Designing a minibinder against a Nitrospira PEP-CTERM protein

The binder covers a surface made mostly of loops, where exposed leucines and isoleucines lie among small polar side chains and backbone groups open to hydrogen bonding. This surface belongs to the target, a PEP-CTERM protein-sorting domain-containing protein from an unclassified Nitrospira. The binder is a helical miniprotein of 91 residues.

Target sequence: MKSGAWMGIAVAVLGMTLASTSAHALSVTPADADWTSNSLLATPGSITGIAGLTHEYTRIILLSDTGPFSSSYSTTFPANGAEFTLTYGSGPSIGCPVCVLVVRGGIVNPSQYLFDLGSWNGTETISGSGFWLPAGALNLPRVTSISIYQADPVAAPEPASLLLLGAGLAGLGILKRKANKV

Starting binder sequence: GNEELEKKAIDLFERAVDARKAQDEEAMLAVIDESQRVFPEPVDPDIVKAVIKAYKEKFKDLSKKTWAENLRVLFPAEDPAEIEKIVDEEL

Computed backbone of the complex, before any changes:
């Protein structure tokens, strides 16, 4: 009779929660845009109404990657001009409680397409397609840059930081009132 | 005419090379925006050839790939394959 075989089975469950990863989980087209602008000068904050957006990554066609995360990502612009592919390579990744992807094509309308990246984990490939392609036309204004903006905890809704500042100001006010009364 | 457009294309090409060398985002965006305004439609191939003729010696260290990339930005309405063909033939 073998009475020792029932122990030690309970802990294999941890590996079963693997989230599906897809290189195309963030595929975007003009129709998927959450915001647009006809002005190249309009900032992501002014277009989206999101406070505290800071620049994290930019690739302009012909230029190098820029921004705090420029060493972590690369972007390609295929010759057809309607596409881009943003790829994570290595190193620090952008953490996105609030992130916005900006796709620019120059002086066309809309000049900018903006996408909510709230579901992006910071390492998934982002593929864009179909930008500025009117039906039946070849050689149109093209995707010329992409950027990622993030609302960081200090500049966006950071209740703790605002509370600490408010508590500090209130504390100074209390001390000032006590000093004046004495 | 073509002479005015050739002069604009020649100017834009050097500005693109300079902006790329300096990694000047504002200068590059200005080149891109002006190129889209000046060349919103396919151009006479002689305009593309004029840029190459003007700068072939000055920018002889640029690869054919870099030439094609820069010219595709200058001529956003051109078929990229036609740009590459001209680069291959003229350089």
């Amino acid at each position: 009779m073998k009475s020792g075989a029932w122990m030690g089975i309970a802990v294999a469950v941890l590996g079963m929660t693997l989230a599906s990863t897809s290189a195309h989980a963030l595929s975007v087209t003009p129709a998927d845009a959450d915001w647009t602008s006809n002005s190249l000068l309009a900032t992501p904050g002014s277009i989206t109404g999101i406070a505290g957006l800071t620049h994290e990554y930019t690739r302009i066609i012909l230029l190098s990657d820029t921004g705090p995360f420029s060493s972590s990502y690369s972007t390609t612009f295929p010759a057809n001009g309607a596409e881009f592919t943003l790829t994570y390579g290595s190193g620090p990744s952008i953490g996105c409680p609030v992130c916005v992807l900006v796709v620019r094509g120059g002086i066309v309308n809309p000049s900018q397409y903006l996408f909510d990246l709230g579901s992006w984990n910071g390492t998934e490939t982002i593929s864009g397609s179909g930008f500025w392609l009117p039906a039946g036309a070849l050689n149109l204004p093209r995707v010329t840059s992409i950027s990622i903006y993030q609302a960081d905890p200090v500049a966006a809704p950071e209740p703790a930081s605002l509370l600490l500042l408010g508590a500090g100001l209130a504390g100074l006010g209390i001390l000032k009132r006590k000093a004046n009364k004495v | 005419g073509n002479e005015e457009l050739e002069k604009k294309a020649i100017d834009l090409f050097e500005r693109a090379v300079d902006a790329r060398k300096a990694q000047d985002e504002e200068a590059m965006l200005a080149v891109i925006d002006e190129s889209q305004r000046v060349f919103p439609e396919p151009v006479d191939p002689d305009i593309v050839k004029a840029v190459i003729k003007a700068y072939k010696e000055k920018f002889k260290d640029l690869s054919k790939k870099t030439w094609a990339e820069n010219l595709r930005v200058l001529f956003p309405a051109e078929d990229p394959a036609e740009i590459e063909k001209i680069v291959d033939e003229e350089l």

However plausible they look, all structures and binding effects here are computed, not measured. Each candidate is made from the template, meaning the best design so far, and is compared with it. Edits are always to the binder.

1. Binder Q23, in a loop, rests against target L63 and S64 and hydrogen bonds to the backbone and side chain of S64. In your opinion, does Q23->N push predicted affinity up or down? Down. Asparagine still touches S64 and bonds to its backbone, but loses the side-chain bond and the contact with L63. The same amide on a shorter arm probably lacks the reach, and the template keeps Q23.

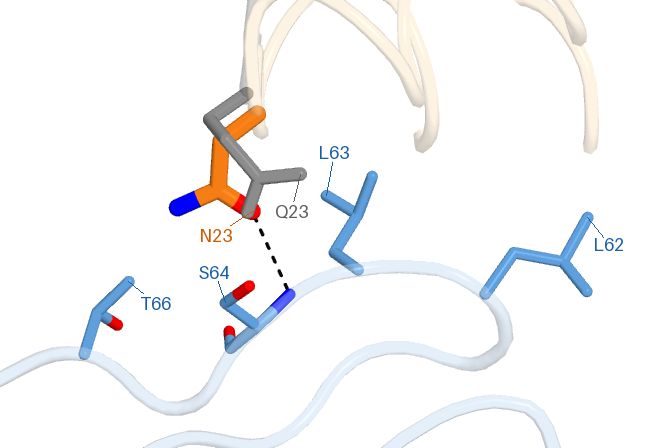
Q23->N beside target L62, L63, S64 and T66, with the old side chain gray, the new one orange and target residues blue. Dashes in these pictures mark polar contacts in a single prediction; the description keeps to bonds found in a majority of the models.

2. Binder Q36, on helix 2, hydrogen bonds to the backbone of target G105 and I107 and lies against G106 and I107. What verdict would you give Q36->E? Unfavorable; predicted binding goes down. Glutamate forms a salt bridge with target R142, while binder V73 gains a backbone hydrogen bond to R142 and binder P76 meets target L140. The bond to G105 disappears, however. A carboxylate cannot donate a hydrogen bond as an amide does, and that loss may outweigh the gains.

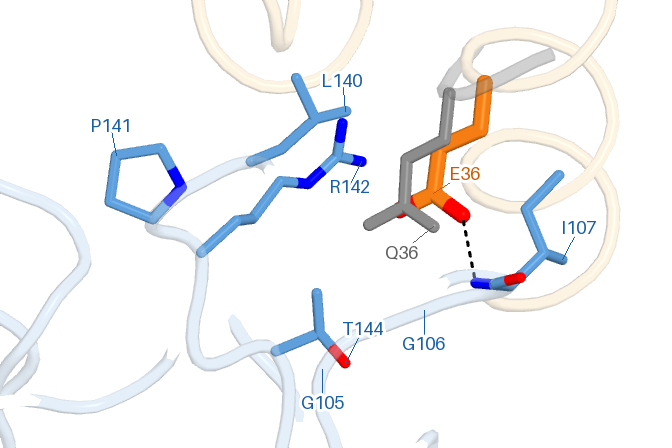
Q36->E with target G105, G106, I107, L140 and R142.

3. Binder D79 sits in a loop, against target L138. Would you call D79->L a gain or a loss for binding? Seemingly a loss, and the predicted drop is large. The candidate cannot be placed reliably on the target, so its contacts are unknown. Pairing leucine with leucine sounds attractive, but aspartate just ahead of a helix often stabilizes its first turn, a role it might have here.

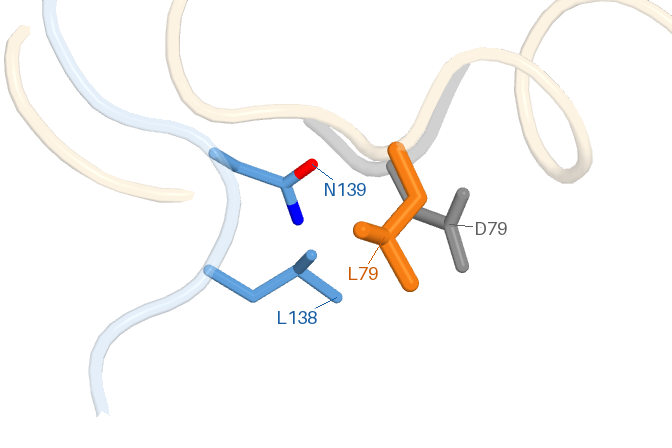
D79->L laid onto the template's pose, near target L138 and N139.

4. On helix 2, binder E25 lies across target I60 and L63 and hydrogen bonds to T66. Does E25->K weaken the modelled interaction? Yes, it weakens it greatly. No dependable binding arrangement emerges. One possible reason is that lysine, longer and positively charged, cannot accept a hydrogen bond from the threonine hydroxyl.

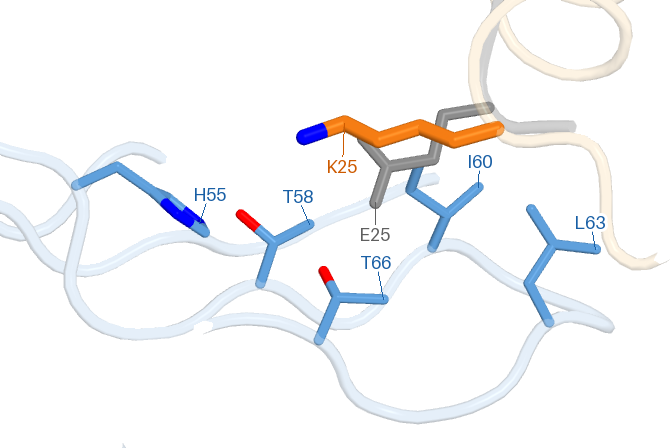
E25->K with target H55, T58, I60, L63 and T66.

5. Binder R20, on helix 1, leans on target L62 and hydrogen bonds to its backbone. Is R20->L an upgrade over the template? No, it is a predicted downgrade. Where this candidate sits on the target is uncertain. Leucine offers hydrophobic surface, but its side chain has no donor for the backbone bond, which may explain the decline.

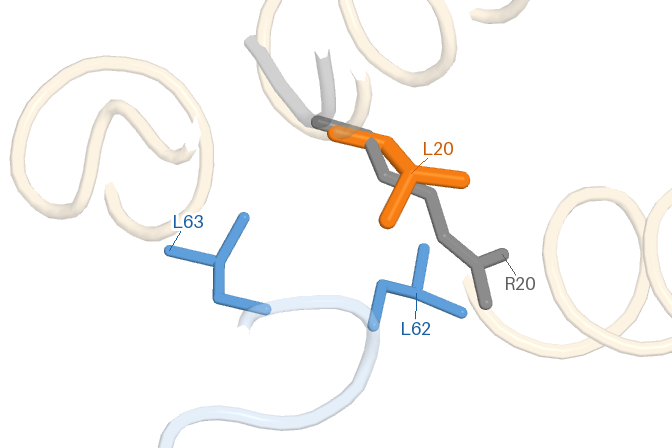
R20->L laid onto the template's pose, beside target L62 and L63.

6. Binder D79 touches target L138, and binder P80, on helix 5, touches target A79. Which way do you expect D79->T + P80->Y to move affinity? Down, by the prediction. Tyrosine keeps the contact with A79 and adds a hydrogen bond to target R142, while threonine makes no lasting contact. Losing the L138 contact or the rigidity of proline could be responsible, but this candidate cannot separate the two edits.

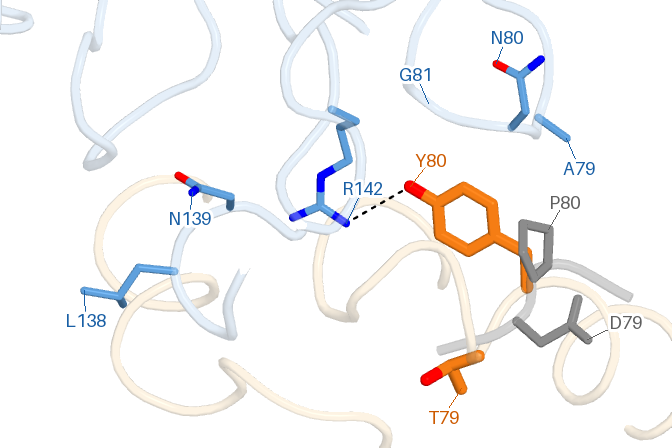
D79->T + P80->Y with target A79, N80, L138, N139 and R142.

7. Neither binder I47, on helix 3, nor binder D88, on helix 5, is in steady contact with the target. How would you judge I47->V + D88->E? Favorably; computed binding goes up, and both edits enter the template. The new residues make no steady contact either, so the interface does not explain the gain. An effect on the binder's own packing or helix stability is possible, with neither edit credited alone.

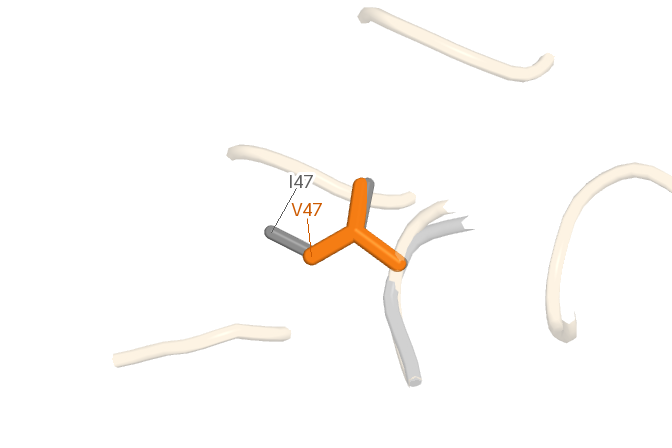
I47->V, with the old binder laid onto the new pose and no target residue near enough to draw.

8. In the new template, binder loop residue A77 only grazes target A137. In your view, is A77->W a gain or a loss? A large loss in predicted binding, it seems. Tryptophan does find more surface, settling against target N139, L140 and P141, so the contacts alone do not account for the result. Accommodating so large a ring may strain the loop or the fit around it.

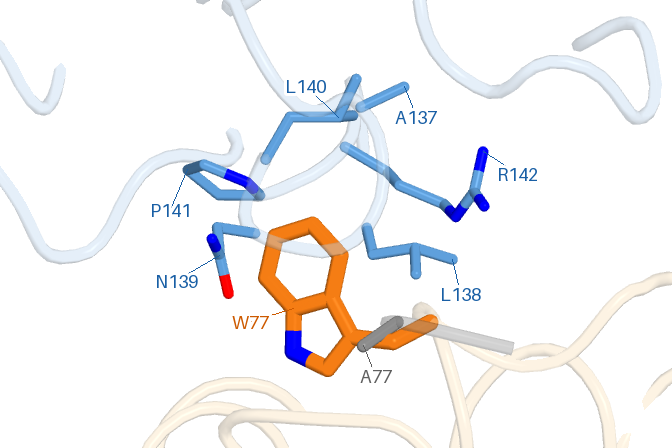
A77->W beside the target stretch from A137 to R142.

9. Binder Q36 still hydrogen bonds to the backbone of target G105 and I107 and rests against I107. Is Q36->I expected to weaken the interaction? Yes, severely. The modelled binder has no trustworthy position on the target. Isoleucine's side chain cannot hydrogen bond at all, and together with the glutamate result this suggests that the target loop prefers an amide that both donates and accepts.

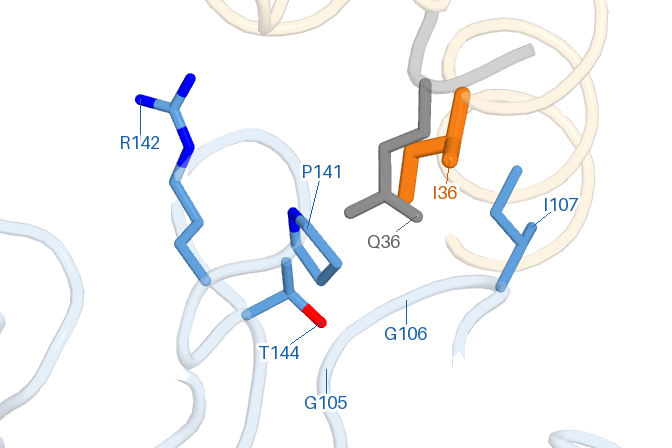
Q36->I with target G105, G106, I107, R142 and T144.

10. Binder P42 lies in a loop and just brushes target L138. Does P42->A upgrade the template's binding? No, the prediction is a steep downgrade. Alanine has no persistent contact with the target, although binder Q36 picks up one with target G106. Such small changes hardly explain the drop. Proline restricts the backbone, so it may hold the loop after helix 2 in a useful shape.

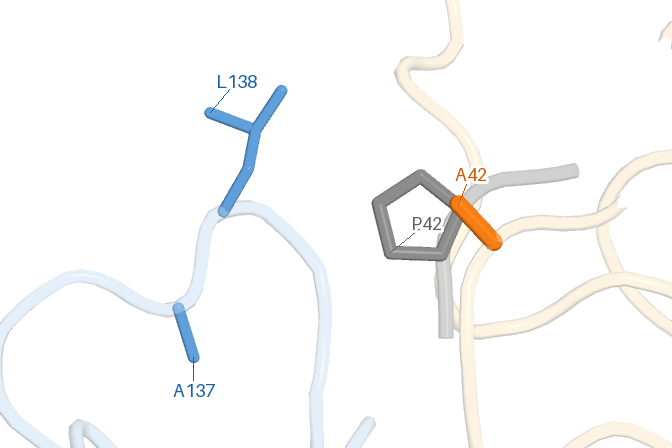
P42->A near target A137 and L138.

11. Binder R20 retains its contact with target L62 and its hydrogen bond to that residue's backbone. Would you say R20->I sends predicted affinity up or down? Far down. The complex is too uncertain to read contacts from. Isoleucine and leucine both fare worse than arginine, suggesting that a hydrophobic neighbor for L62 is no substitute for reach and a polar tip.

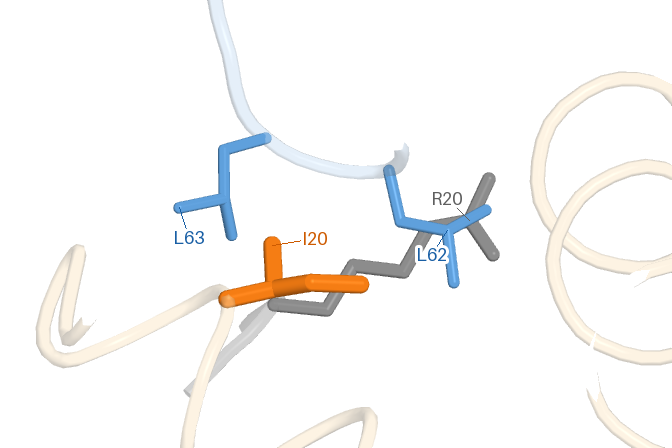
R20->I beside target L62 and L63.

12. Binder M28, on helix 2, nestles against target L62 and L63. What is your verdict on M28->V? Strongly unfavorable; modelled binding falls a long way. Valine touches L63 but no longer L62, and binder Q23 loses its packing against target L63 and S64. A short, branched side chain probably cannot fill the space that flexible methionine occupies, and the effect seems to spread to nearby contacts.

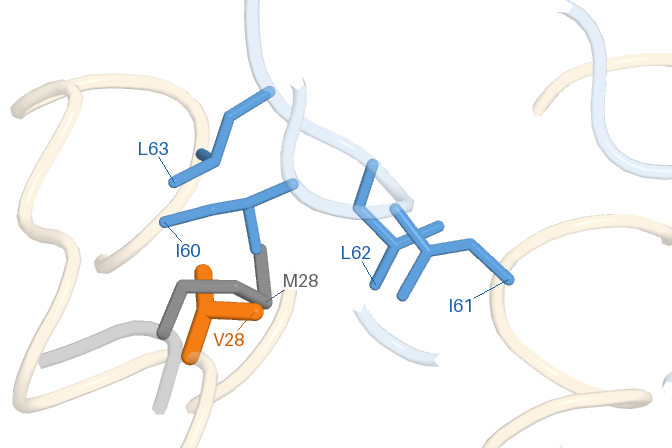
M28->V with target I60, I61, L62 and L63.

13. Binder D61 occupies a loop and has no regular partner on the target. Would you count D61->E as a gain or a loss? Apparently a loss, and a heavy one in the prediction. Glutamate has no regular partner either, leaving the result unexplained by contacts. Aspartate often supports turns by bonding to nearby backbone, and an extra methylene might upset that geometry.

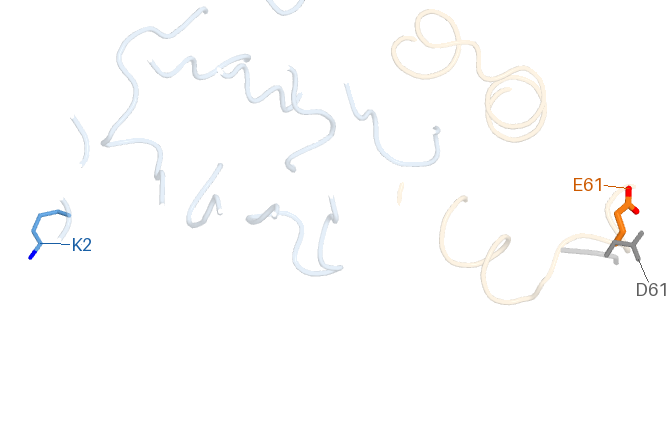
D61->E with target K2.

14. Binder A77, in the loop before helix 5, makes only glancing contact with target A137. Does A77->G weaken the interaction? No, the predicted interaction tightens, and G77 joins the template. Glycine merely skims target L138 and L140, so added packing is an unlikely cause. Given the tryptophan result, less bulk or more backbone freedom may let this loop settle more comfortably.

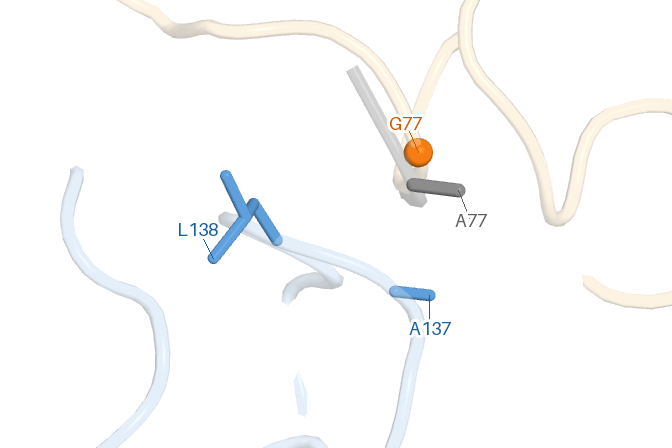
A77->G near target A137 and L138.

15. Binder P80 rests against target A79. Is P80->Y, this time with binder D79 left in place, an upgrade over the template? No, it is a major downgrade in computed binding. Tyrosine holds no steady contact. Binder R20 and E69 gain contacts with target L63 and L62 respectively, but binder I32 parts from target I61, and binder Q36 loses its bond to target G105 and its packing against I107. Replacing this proline seems to shift how the whole binder sits.

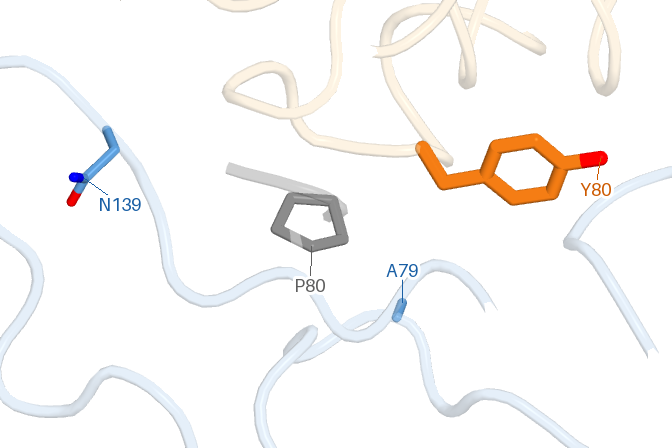
P80->Y with target A79 and N139.

16. Binder R20 touches target L62 and bonds to its backbone, while binder P80 meets target A79. Do you think R20->K + P80->L raises or lowers predicted affinity? It lowers it sharply. No convincing placement on the target is found. Lysine keeps the charge but lacks arginine's broad hydrogen-bonding group, and leucine frees a backbone that proline constrained. Either change, or both, could be responsible.

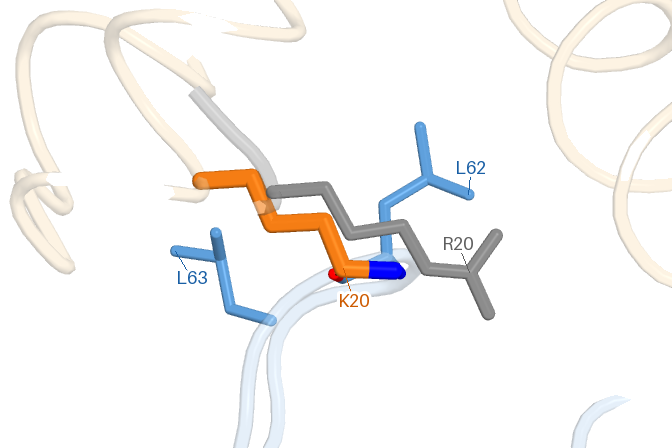
R20->K beside target L62 and L63.

17. Binder E25 still covers target I60 and L63 and hydrogen bonds to T66. What verdict does E25->Q deserve? Favorable; predicted binding rises, and the template takes Q25. Glutamine preserves those contacts, and elsewhere binder D33 gains a salt bridge with target R104. Negative charge thus appears unnecessary at position 25. A neutral amide may be easier to bury beside hydrophobic residues, and unlike lysine it retains glutamate's shape and can accept a hydrogen bond.

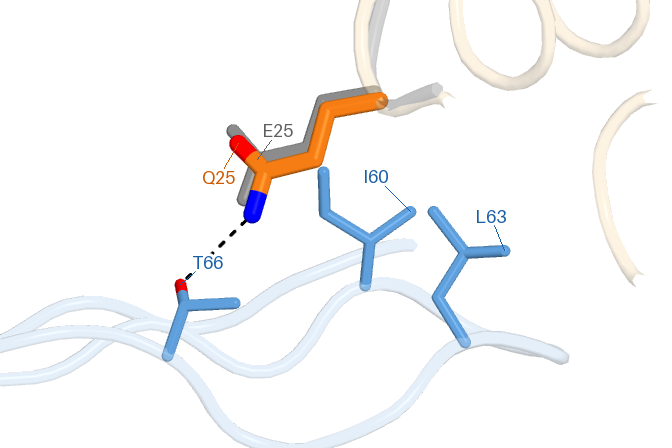
E25->Q with target I60, L63 and T66.

18. Binder D33, on helix 2, now forms that salt bridge with target R104. Does D33->Y weaken the interaction? No, the modelled interaction grows stronger, and Y33 is carried forward. Tyrosine gives up the salt bridge and lies against target L40, G106 and I107. Covering this largely nonpolar patch with a ring is probably worth more than a charge pair that competes with water.

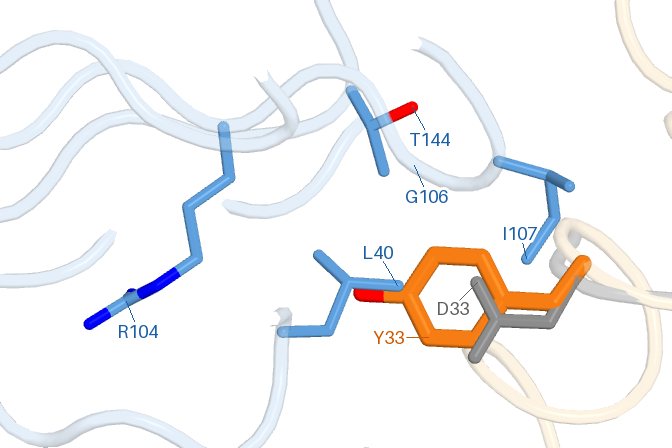
D33->Y with target L40, R104, G106, I107 and T144.

The best design overall is candidate 18, which carries E25->Q + D33->Y + I47->V + A77->G + D88->E. It is predicted to bind far better than the starting design, and its interface is modelled with confidence.

Final binder sequence: GNEELEKKAIDLFERAVDARKAQDQEAMLAVIYESQRVFPEPVDPDVVKAVIKAYKEKFKDLSKKTWAENLRVLFPGEDPAEIEKIVEEEL

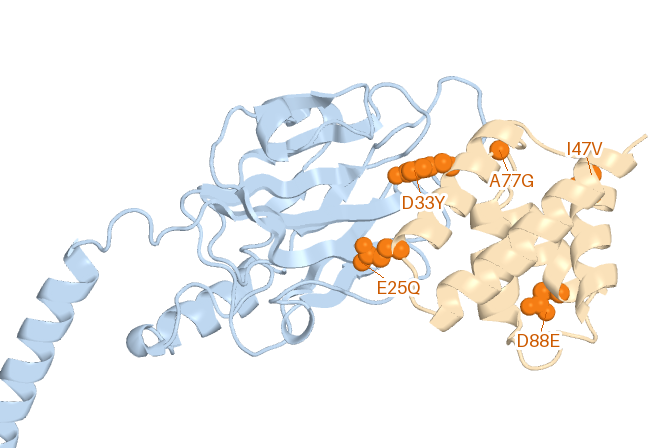
The whole final complex, with the target pale blue, the binder pale orange and side chains that differ from the start as orange spheres.

The predictions favor a binder whose helix 2 carries much of the interface across two target patches. At the first, target I60 to T66, they prefer long side chains that combine packing with well-placed hydrogen bonds: binder R20 for the backbone of target L62, binder Q23 for target S64, and a neutral binder Q25 for target T66. Binder M28 spans target L62 and L63, with binder L29 and V73 adding hydrophobic cover nearby.

At the second patch, target G105 to I107 together with L40, they favor an amide at binder position 36 to pair with the backbone and an aromatic ring at position 33 to cover nonpolar surface. Binder I32, R37 and R72 also touch target T144, I107 and A79 respectively, though their preferences, like those of L29 and V73, are untested. Around the edges of the binder, the predictions favor proline at 42 and 80, aspartate at 61 and 79, and glycine at 77. Binder V47 and E88 are supported only as a pair.

The predictions argue against shortening binder residues 23 and 28, replacing the hydrogen-bond donors at 20 and 36 with hydrophobic groups, and placing glutamate at 36, lysine at 25 or a bulky ring at 77. Extra contacts do not by themselves improve predicted binding, and even a conservative edit to a loop with little or no target contact can cost a great deal.